# Side-chain swaps in a minibinder against Imm1

The target was the immunity protein Imm1 from Actinokineospora.

Target sequence: MDVVAEVRALNSAGVDVPWLWEFTRTRQSSPNDEQPILTAGVNNSVGVLEWRQGQDVWVPASGANPDWTDYAAAGLHPYAVRPHTEVPVDAVYAAIMEFITTGDRPAGIEWRGGISIFD

Starting binder sequence: QLYILHRRALPKDKKGKGGIVKVLWNFDENTIEVSYVPDRDDAEVEAARKELLDEAEFDKELFSR

Backbone model:
């Protein structure tokens, strides 16, 4: 199954509520794994990316959304993305594909780091 | 392997102890498993576990259509 194709198909039908997922390449078996998590969401012509590894959070260096924007995880779980983190949706698809292939933080966008999700 | 992670932070228990529950959808094997539960035995843990299993099943069905 090609997950990028599935995400692209879902978004191409048009979404009323933007969707996101947390992807990982390793089993998450402790409360604070050091293994990376790529969060990727789609919102029609734009989408969101987030890279988390341990306590470090990285988001796109710049993005289009002016305010916090609500996405949905697993259909019902609200997830607000911070301002200026939405990128063109093709960058989201490319990032998911690169993460699947390499397991590393996608290099196709510029990132900014040192952001605490809970501060 | 590729997983889709579902997780839920728990409200504090009677002792003030938090926690997190994790469920994984193994996209390659198409299996869903609870990958972490905290050392608590209360209704909040069980409710979170059930909710996350349902959420993982929803994602699986979403991509199956």
């Amino acid at each position: 199954m090609d997950v990028v194709a599935e995400v692209r198909a879902l978004n191409s039908a048009g979404v009323d509520v933007p969707w996101l997922w947390e992807f990982t390449r390793t089993r998450q078996s402790s409360p604070n794994d050091e293994q990376p998590i790529l969060t990727a969401g789609v919102n029609n012509s734009v989408g969101v990316l987030e890279w988390r590894q341990g306590q470090d959070v990285w988001v796109p260096a710049s993005g289009a959304n002016p305010d916090w924007t609500d996405y949905a995880a697993a259909g019902l779980h609200p997830y607000a993305v911070r301002p200026h983190t939405e990128v063109p949706v093709d960058a989201v698809y490319a990032a998911i594909m690169e993460f699947i292939t390499t397991g590393d933080r996608p290099a196709g966008i510029e990132w900014r780091g040192g952001i605490s999700i809970f501060d | 392997q590729l997983y889709i992670l579902h997780r839920r932070a728990l409200p504090k228990d009677k002792k003030g102890k938090g926690g997190i529950v994790k469920v994984l959808w193994n996209f390659d094997e198409n299996t869903i498993e609870v990958s972490y539960v905290p050392d608590r035995d209360d209704a909040e843990v069980e409710a979170a576990r059930k909710e996350l299993l349902d959420e993982a099943e929803f994602d699986k069905e979403l991509f199956s259509r």

All structures and outcomes here came from computational prediction, not from an assay.

## 1. Positions 20 and 22

With p.Ile20Ser/p.Lys22Asn, the predicted interaction was essentially undisturbed, and the starting design remained the baseline. On the binder's second strand, Ser20 lost most of isoleucine's packing against target Pro31. Asn22 hydrogen-bonded to the target backbone at Gln28 instead of Ser30, which may have compensated.

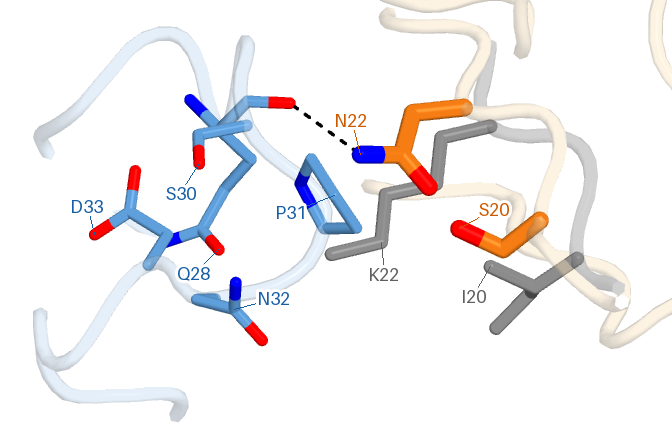
The p.Ile20Ser/p.Lys22Asn swaps near target Gln28, Ser30 and Pro31, with old side chains gray, new ones orange and target residues blue. Each close-up shows one of several predicted models, with close polar atoms joined by dashes; the description keeps to bonds found in a majority of the models.

## 2. Positions 4 and 36

Upon p.Ile4Lys/p.Tyr36Asn, the complex was predicted to form far less readily. Ile4, on the binder's first strand, had rested against target Trp21 and Phe23; lysine kept only Trp21 and brought a charge to a hydrophobic patch. On the third strand, Asn36 lost tyrosine's packing along target Ser29, Ser30 and Pro31. Either swap could have been costly.

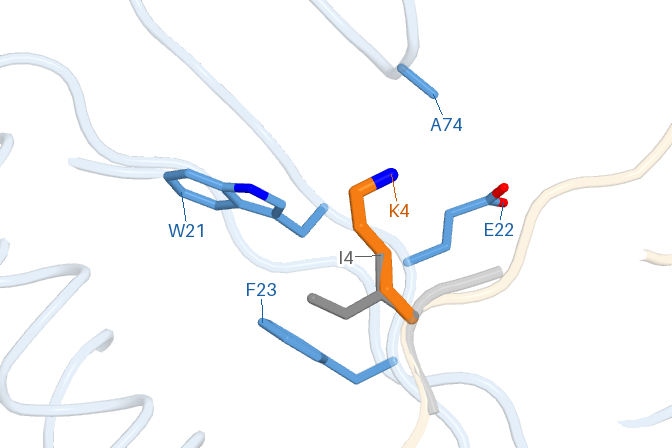
The p.Ile4Lys swap beside target Trp21 and Phe23.

## 3. Positions 22, 36 and 45

Against the baseline, p.Lys22Asn/p.Tyr36Asp/p.Val45Thr lowered predicted affinity. Binder Asp36 let go of the target's Ser29–Pro31 loop, and Asn22 lost the hydrogen bond to it. Helix position 45 made no lasting contact either way. Since Asn22 had been tolerated earlier, the missing aromatic ring was the likeliest cause.

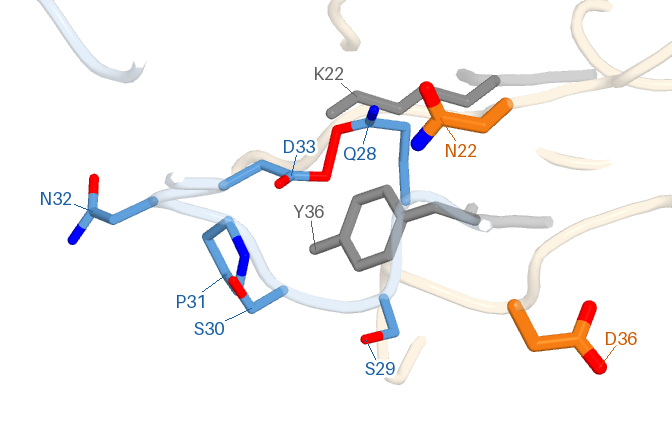
The p.Lys22Asn/p.Tyr36Asp swaps beside target Gln28 through Asp33.

## 4. Position 8

In the p.Arg8Lys variant, the binder's modelled hold was about unchanged. This first-strand arginine had only grazed target His77, so there was apparently little to lose when lysine fell out of contact.

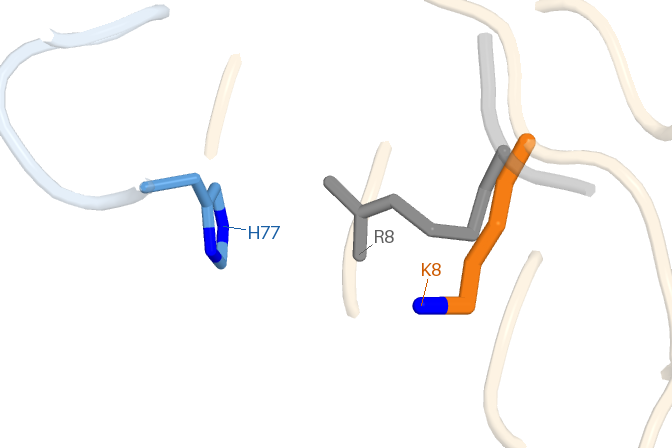
The p.Arg8Lys swap near target His77.

## 5. Positions 36 and 59

Due to p.Tyr36Gln/p.Asp59Arg, the predicted interaction was undermined. Binder Gln36 merely brushed the loop that tyrosine had covered, and binder Ile20 and Lys22 lost their contacts there too. On the helix, Arg59 traded a hydrogen bond to target Trp21 for one to the Ala74 backbone, and lay against Trp19, Ala74 and Leu76. Those additions may have been outweighed by the loosened loop.

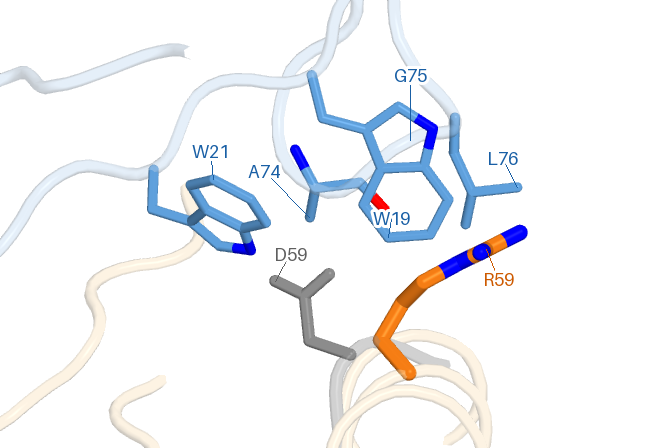
The p.Asp59Arg swap among target Trp19, Trp21, Ala74 and Leu76.

## 6. Position 58

Upon p.Phe58Gly, the complex was predicted to form about as readily. The helix phenylalanine had touched target Trp19, Ala74 and Gly75, whereas glycine made no stable contact. The contacts did not explain this tolerance.

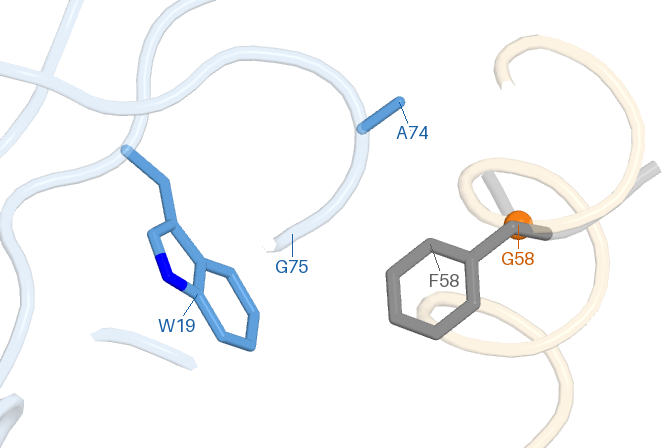
The p.Phe58Gly swap beside target Trp19, Ala74 and Gly75.

## 7. Positions 3, 4 and 22

Relative to the baseline, p.Tyr3Leu/p.Ile4Gly/p.Lys22Leu sharply lowered predicted affinity. The binder could not be placed reliably, leaving its new contacts unknown. Its Tyr3 had paired backbones with target Thr24 and lain along Thr24–Arg27, while Ile4 covered the aromatic patch and Lys22 bonded to target Ser30. Flexible glycine may have loosened the pairing strand, but no swap was isolated.

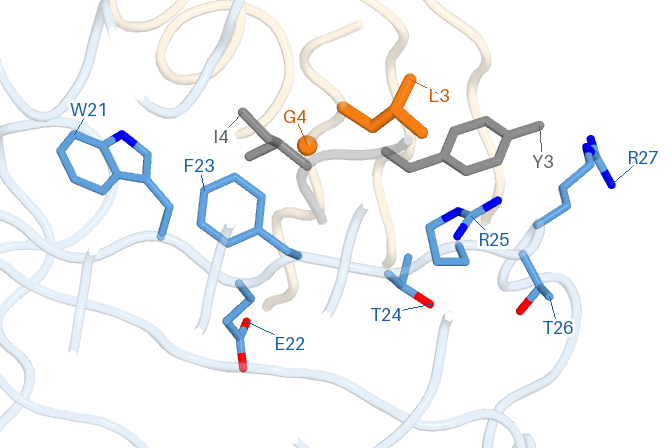
The p.Tyr3Leu/p.Ile4Gly swaps, laid onto the baseline's pose, beside target Trp21 through Arg27.

## 8. Position 7

In the p.Arg7Glu variant, the predicted hold was about the same. Binder Arg7 had formed a salt bridge with target Glu22 while sitting near the like-charged Arg52. Glutamate reversed the arrangement, plausibly leaving attraction and repulsion in similar balance.

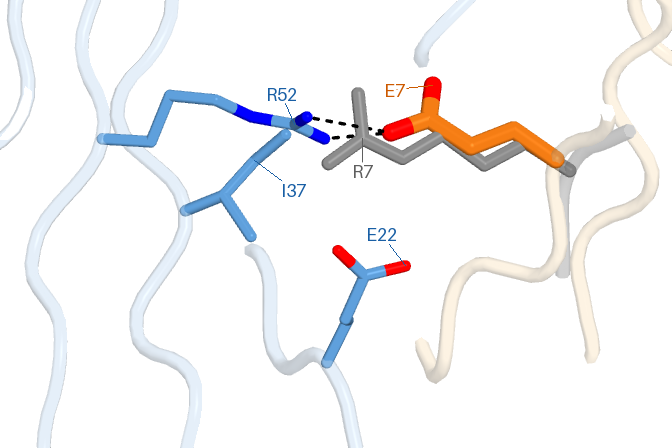
The p.Arg7Glu swap near target Glu22 and Arg52.

## 9. Position 1

Due to p.Gln1Ser, the predicted interaction was reinforced, and this variant became the baseline. The binder's terminal residue kept its backbone hydrogen bond to target Arg25, so local contacts offered no explanation. New links elsewhere may have helped: binder Arg7 bridged to target Asp33, and binder Lys22 bonded to target Gln28 and the Asn32 backbone.

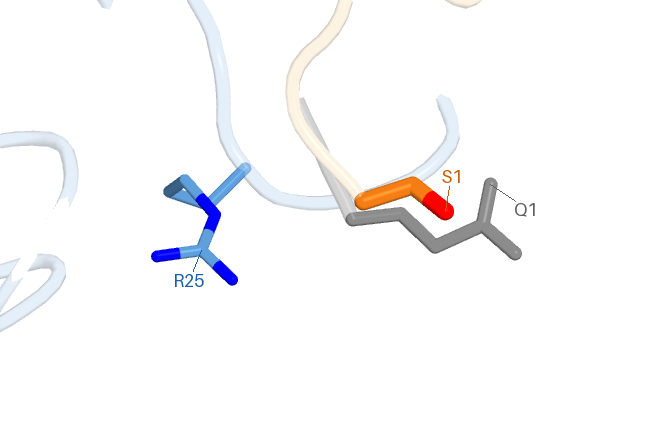
The p.Gln1Ser swap beside target Arg25.

## 10. Positions 4 and 20

Upon p.Ile4Val/p.Ile20Thr, the complex was predicted to form less readily. Binder Val4 still covered target Trp21 and Phe23, but the smaller, polar Thr20 no longer rested on target Pro31. That pointed to position 20, without proving it.

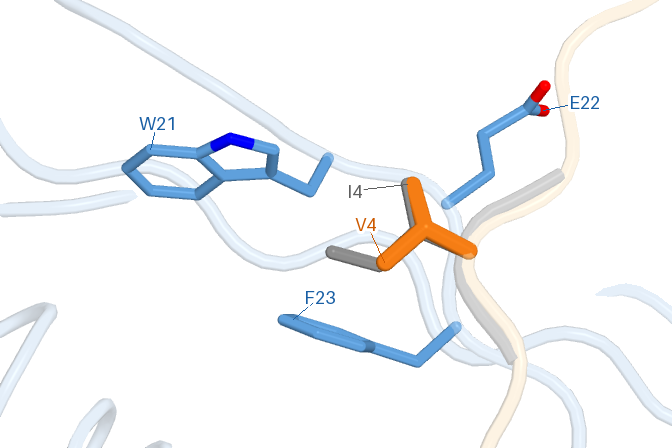
The p.Ile4Val swap beside target Trp21 and Phe23.

## 11. Positions 59 and 62

Compared with the baseline, p.Asp59Thr/p.Leu62Ile raised predicted affinity, and both helix swaps were carried forward. Thr59 gave up the hydrogen bond to target Trp21, only skimming it and Ala74, while binder Ile62 kept target Trp19 but lost Leu10. Removing a charge beside aromatic rings might have helped, though the contacts alone did not explain the gain.

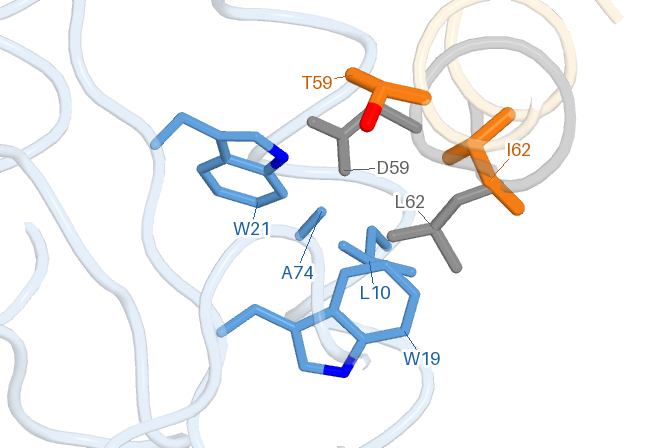
The p.Asp59Thr/p.Leu62Ile swaps near target Leu10, Trp19, Trp21 and Ala74.

## 12. Position 22

In the p.Lys22Tyr variant, the modelled hold was weaker. In this baseline, lysine had bonded to the target's Ser30 backbone and formed a salt bridge with Asp33. Tyrosine lay against target Gln28 and Ser30, apparently a poor substitute for those polar links.

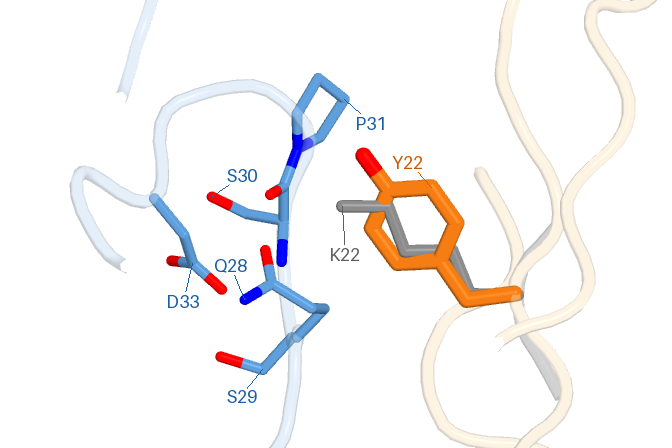
The p.Lys22Tyr swap near target Gln28, Ser30 and Asp33.

## 13. Position 54

With p.Asp54Glu, the predicted interaction was essentially undisturbed, and the swap was not kept. It preserved the charge at a helix position where neither residue steadily touched the target.

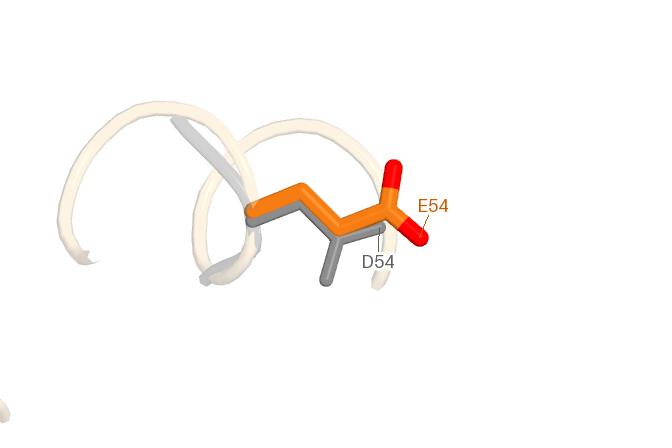
The p.Asp54Glu swap, with no target residue close enough to draw.

## 14. Position 7

Upon p.Arg7Tyr, the complex was predicted to form less readily. Tyrosine still leaned on target Glu22 but could not form a salt bridge. Arginine and glutamate had each found a charged partner, suggesting that an ion pair mattered more than its direction.

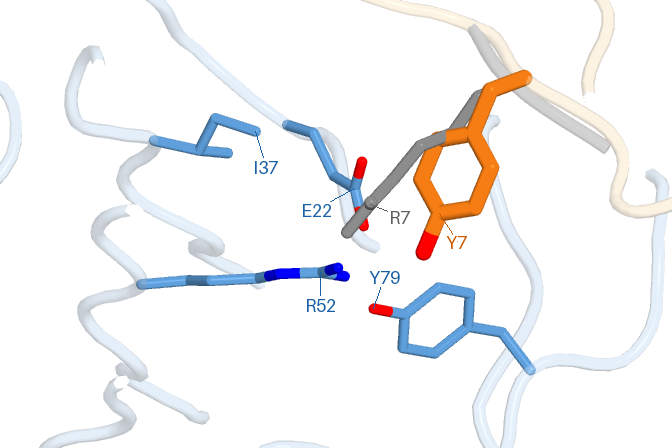
The p.Arg7Tyr swap near target Glu22 and Arg52.

## 15. Positions 8 and 59

Against the baseline, p.Arg8Gln/p.Thr59Ile greatly lowered predicted affinity. Binder Arg8 had by now acquired a hydrogen bond to target His77, which glutamine lost. Binder Ile59 made fuller contact than threonine, against target Trp19, Trp21 and Ala74. Either the lost bond or the added bulk could have been responsible.

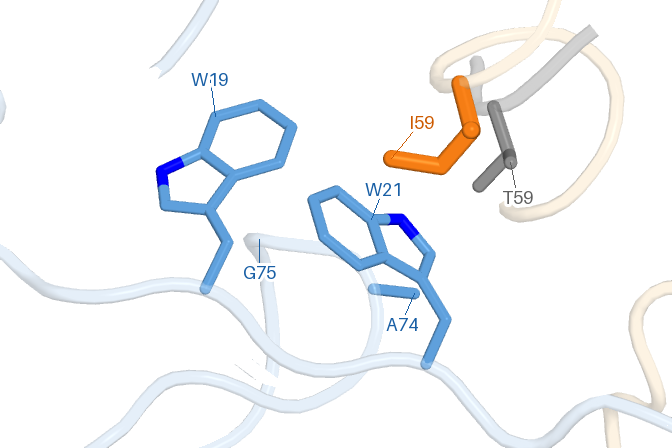
The p.Thr59Ile swap among target Trp19, Trp21 and Ala74.

## 16. Positions 1, 4 and 25

In the p.Ser1Gly/p.Ile4Val/p.Trp25Tyr variant, the predicted hold was stronger, and all three swaps joined the baseline. Gly1 kept the backbone bond to target Arg25, Val4 stayed on target Trp21 and Phe23, and second-strand Tyr25 lost tryptophan's contact with target Met1. The helix may have settled better, since its Thr59 now rested on target Trp21 and its Phe63 on target Val3. No single swap could be credited.

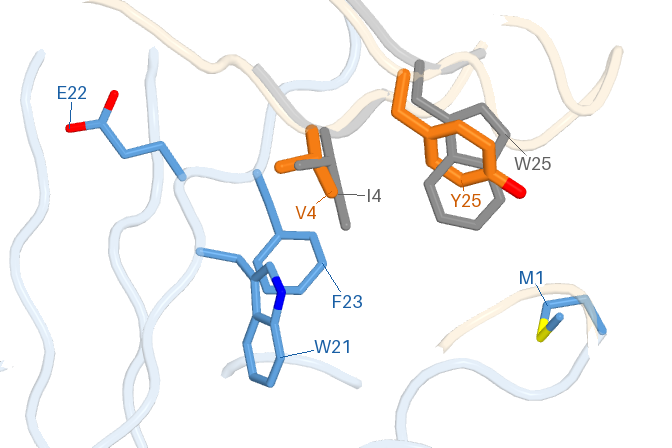
The p.Ile4Val/p.Trp25Tyr swaps near target Met1, Trp21 and Phe23.

## 17. Positions 1 and 3

Due to p.Gly1Leu/p.Tyr3Thr, the predicted interaction was undermined. Binder Leu1 touched target Arg25 and Thr26 but lost the backbone bond. Binder Thr3 kept the strand pairing and added hydrogen bonds to target Thr24 and Thr26, yet lacked tyrosine's broad packing. The new contacts apparently did not repay the losses.

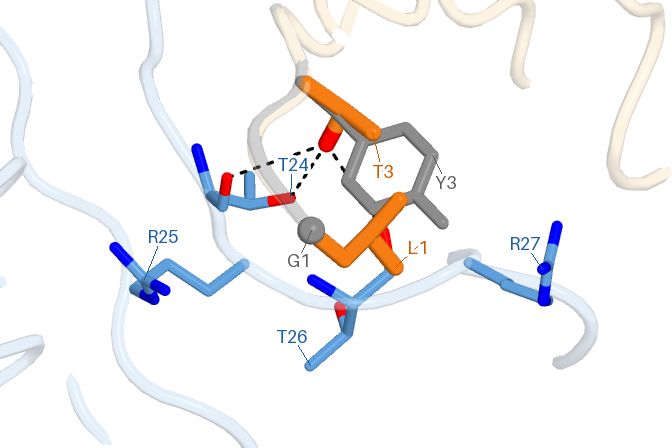
The p.Gly1Leu/p.Tyr3Thr swaps along target Thr24 through Arg27.

## 18. Positions 7 and 33

Upon p.Arg7His/p.Glu33Tyr, the complex was predicted to form less readily. Binder His7 reduced the salt bridge with target Glu22 to a hydrogen bond, and third-strand Tyr33 only grazed target Arg27, formerly glutamate's charged partner. Losing either ion pair could have hurt.

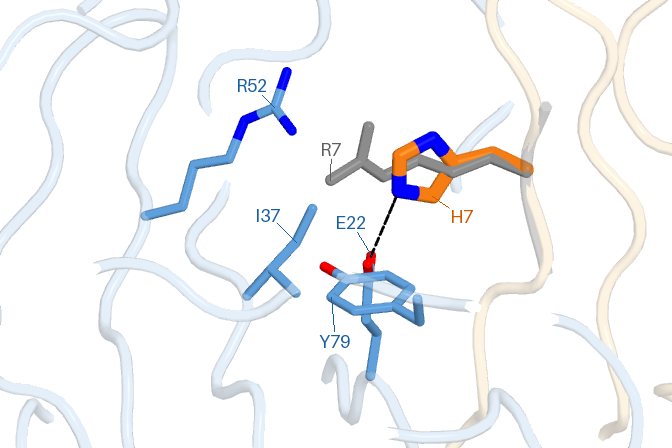
The p.Arg7His swap near target Glu22 and Arg52.

## The best design and what Imm1 wanted

Variant 16 was the best overall. It carried p.Gln1Gly/p.Ile4Val/p.Trp25Tyr/p.Asp59Thr/p.Leu62Ile, had a confidently modelled interface, and was predicted to bind far better than the start.

Final binder sequence: GLYVLHRRALPKDKKGKGGIVKVLYNFDENTIEVSYVPDRDDAEVEAARKELLDEAEFTKEIFSR

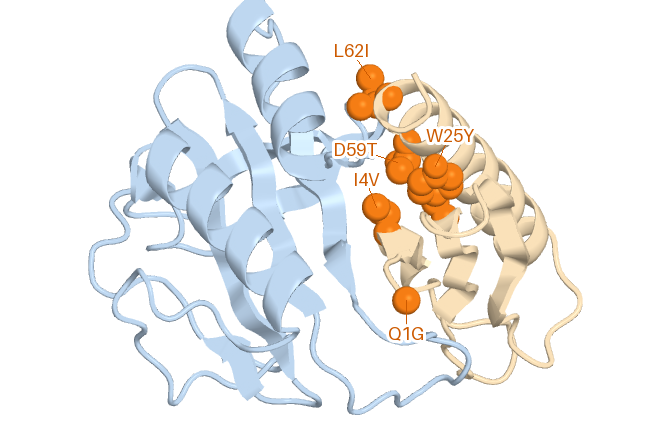
The final complex, with the target pale blue, the binder pale orange and side chains that differ from the start as orange spheres.

The predictions favored a first strand paired through binder Tyr3 and Leu5 with target Thr24 and Glu22. Along it, they favored a small residue at 1, tyrosine at 3, isoleucine or valine at 4 against target Trp21 and Phe23, and a charged residue at 7.

At the target's Arg27–Asp33 loop, they favored keeping binder Tyr36 and Ile20 for packing, and Lys22 and Glu33 for salt bridges, although Ser20 with Asn22 was tolerated. On the helix, they favored Thr59 together with Ile62 against the target's tryptophans. Binder Phe63 packed widely but was never varied, and Phe58 appeared dispensable.

The changes to avoid were tyrosine at 7 or 22 and, less certainly because they came with other swaps, leucine at 1, smaller residues at 3, lysine or glycine at 4, polar non-aromatic residues at 36, and arginine or isoleucine at 59.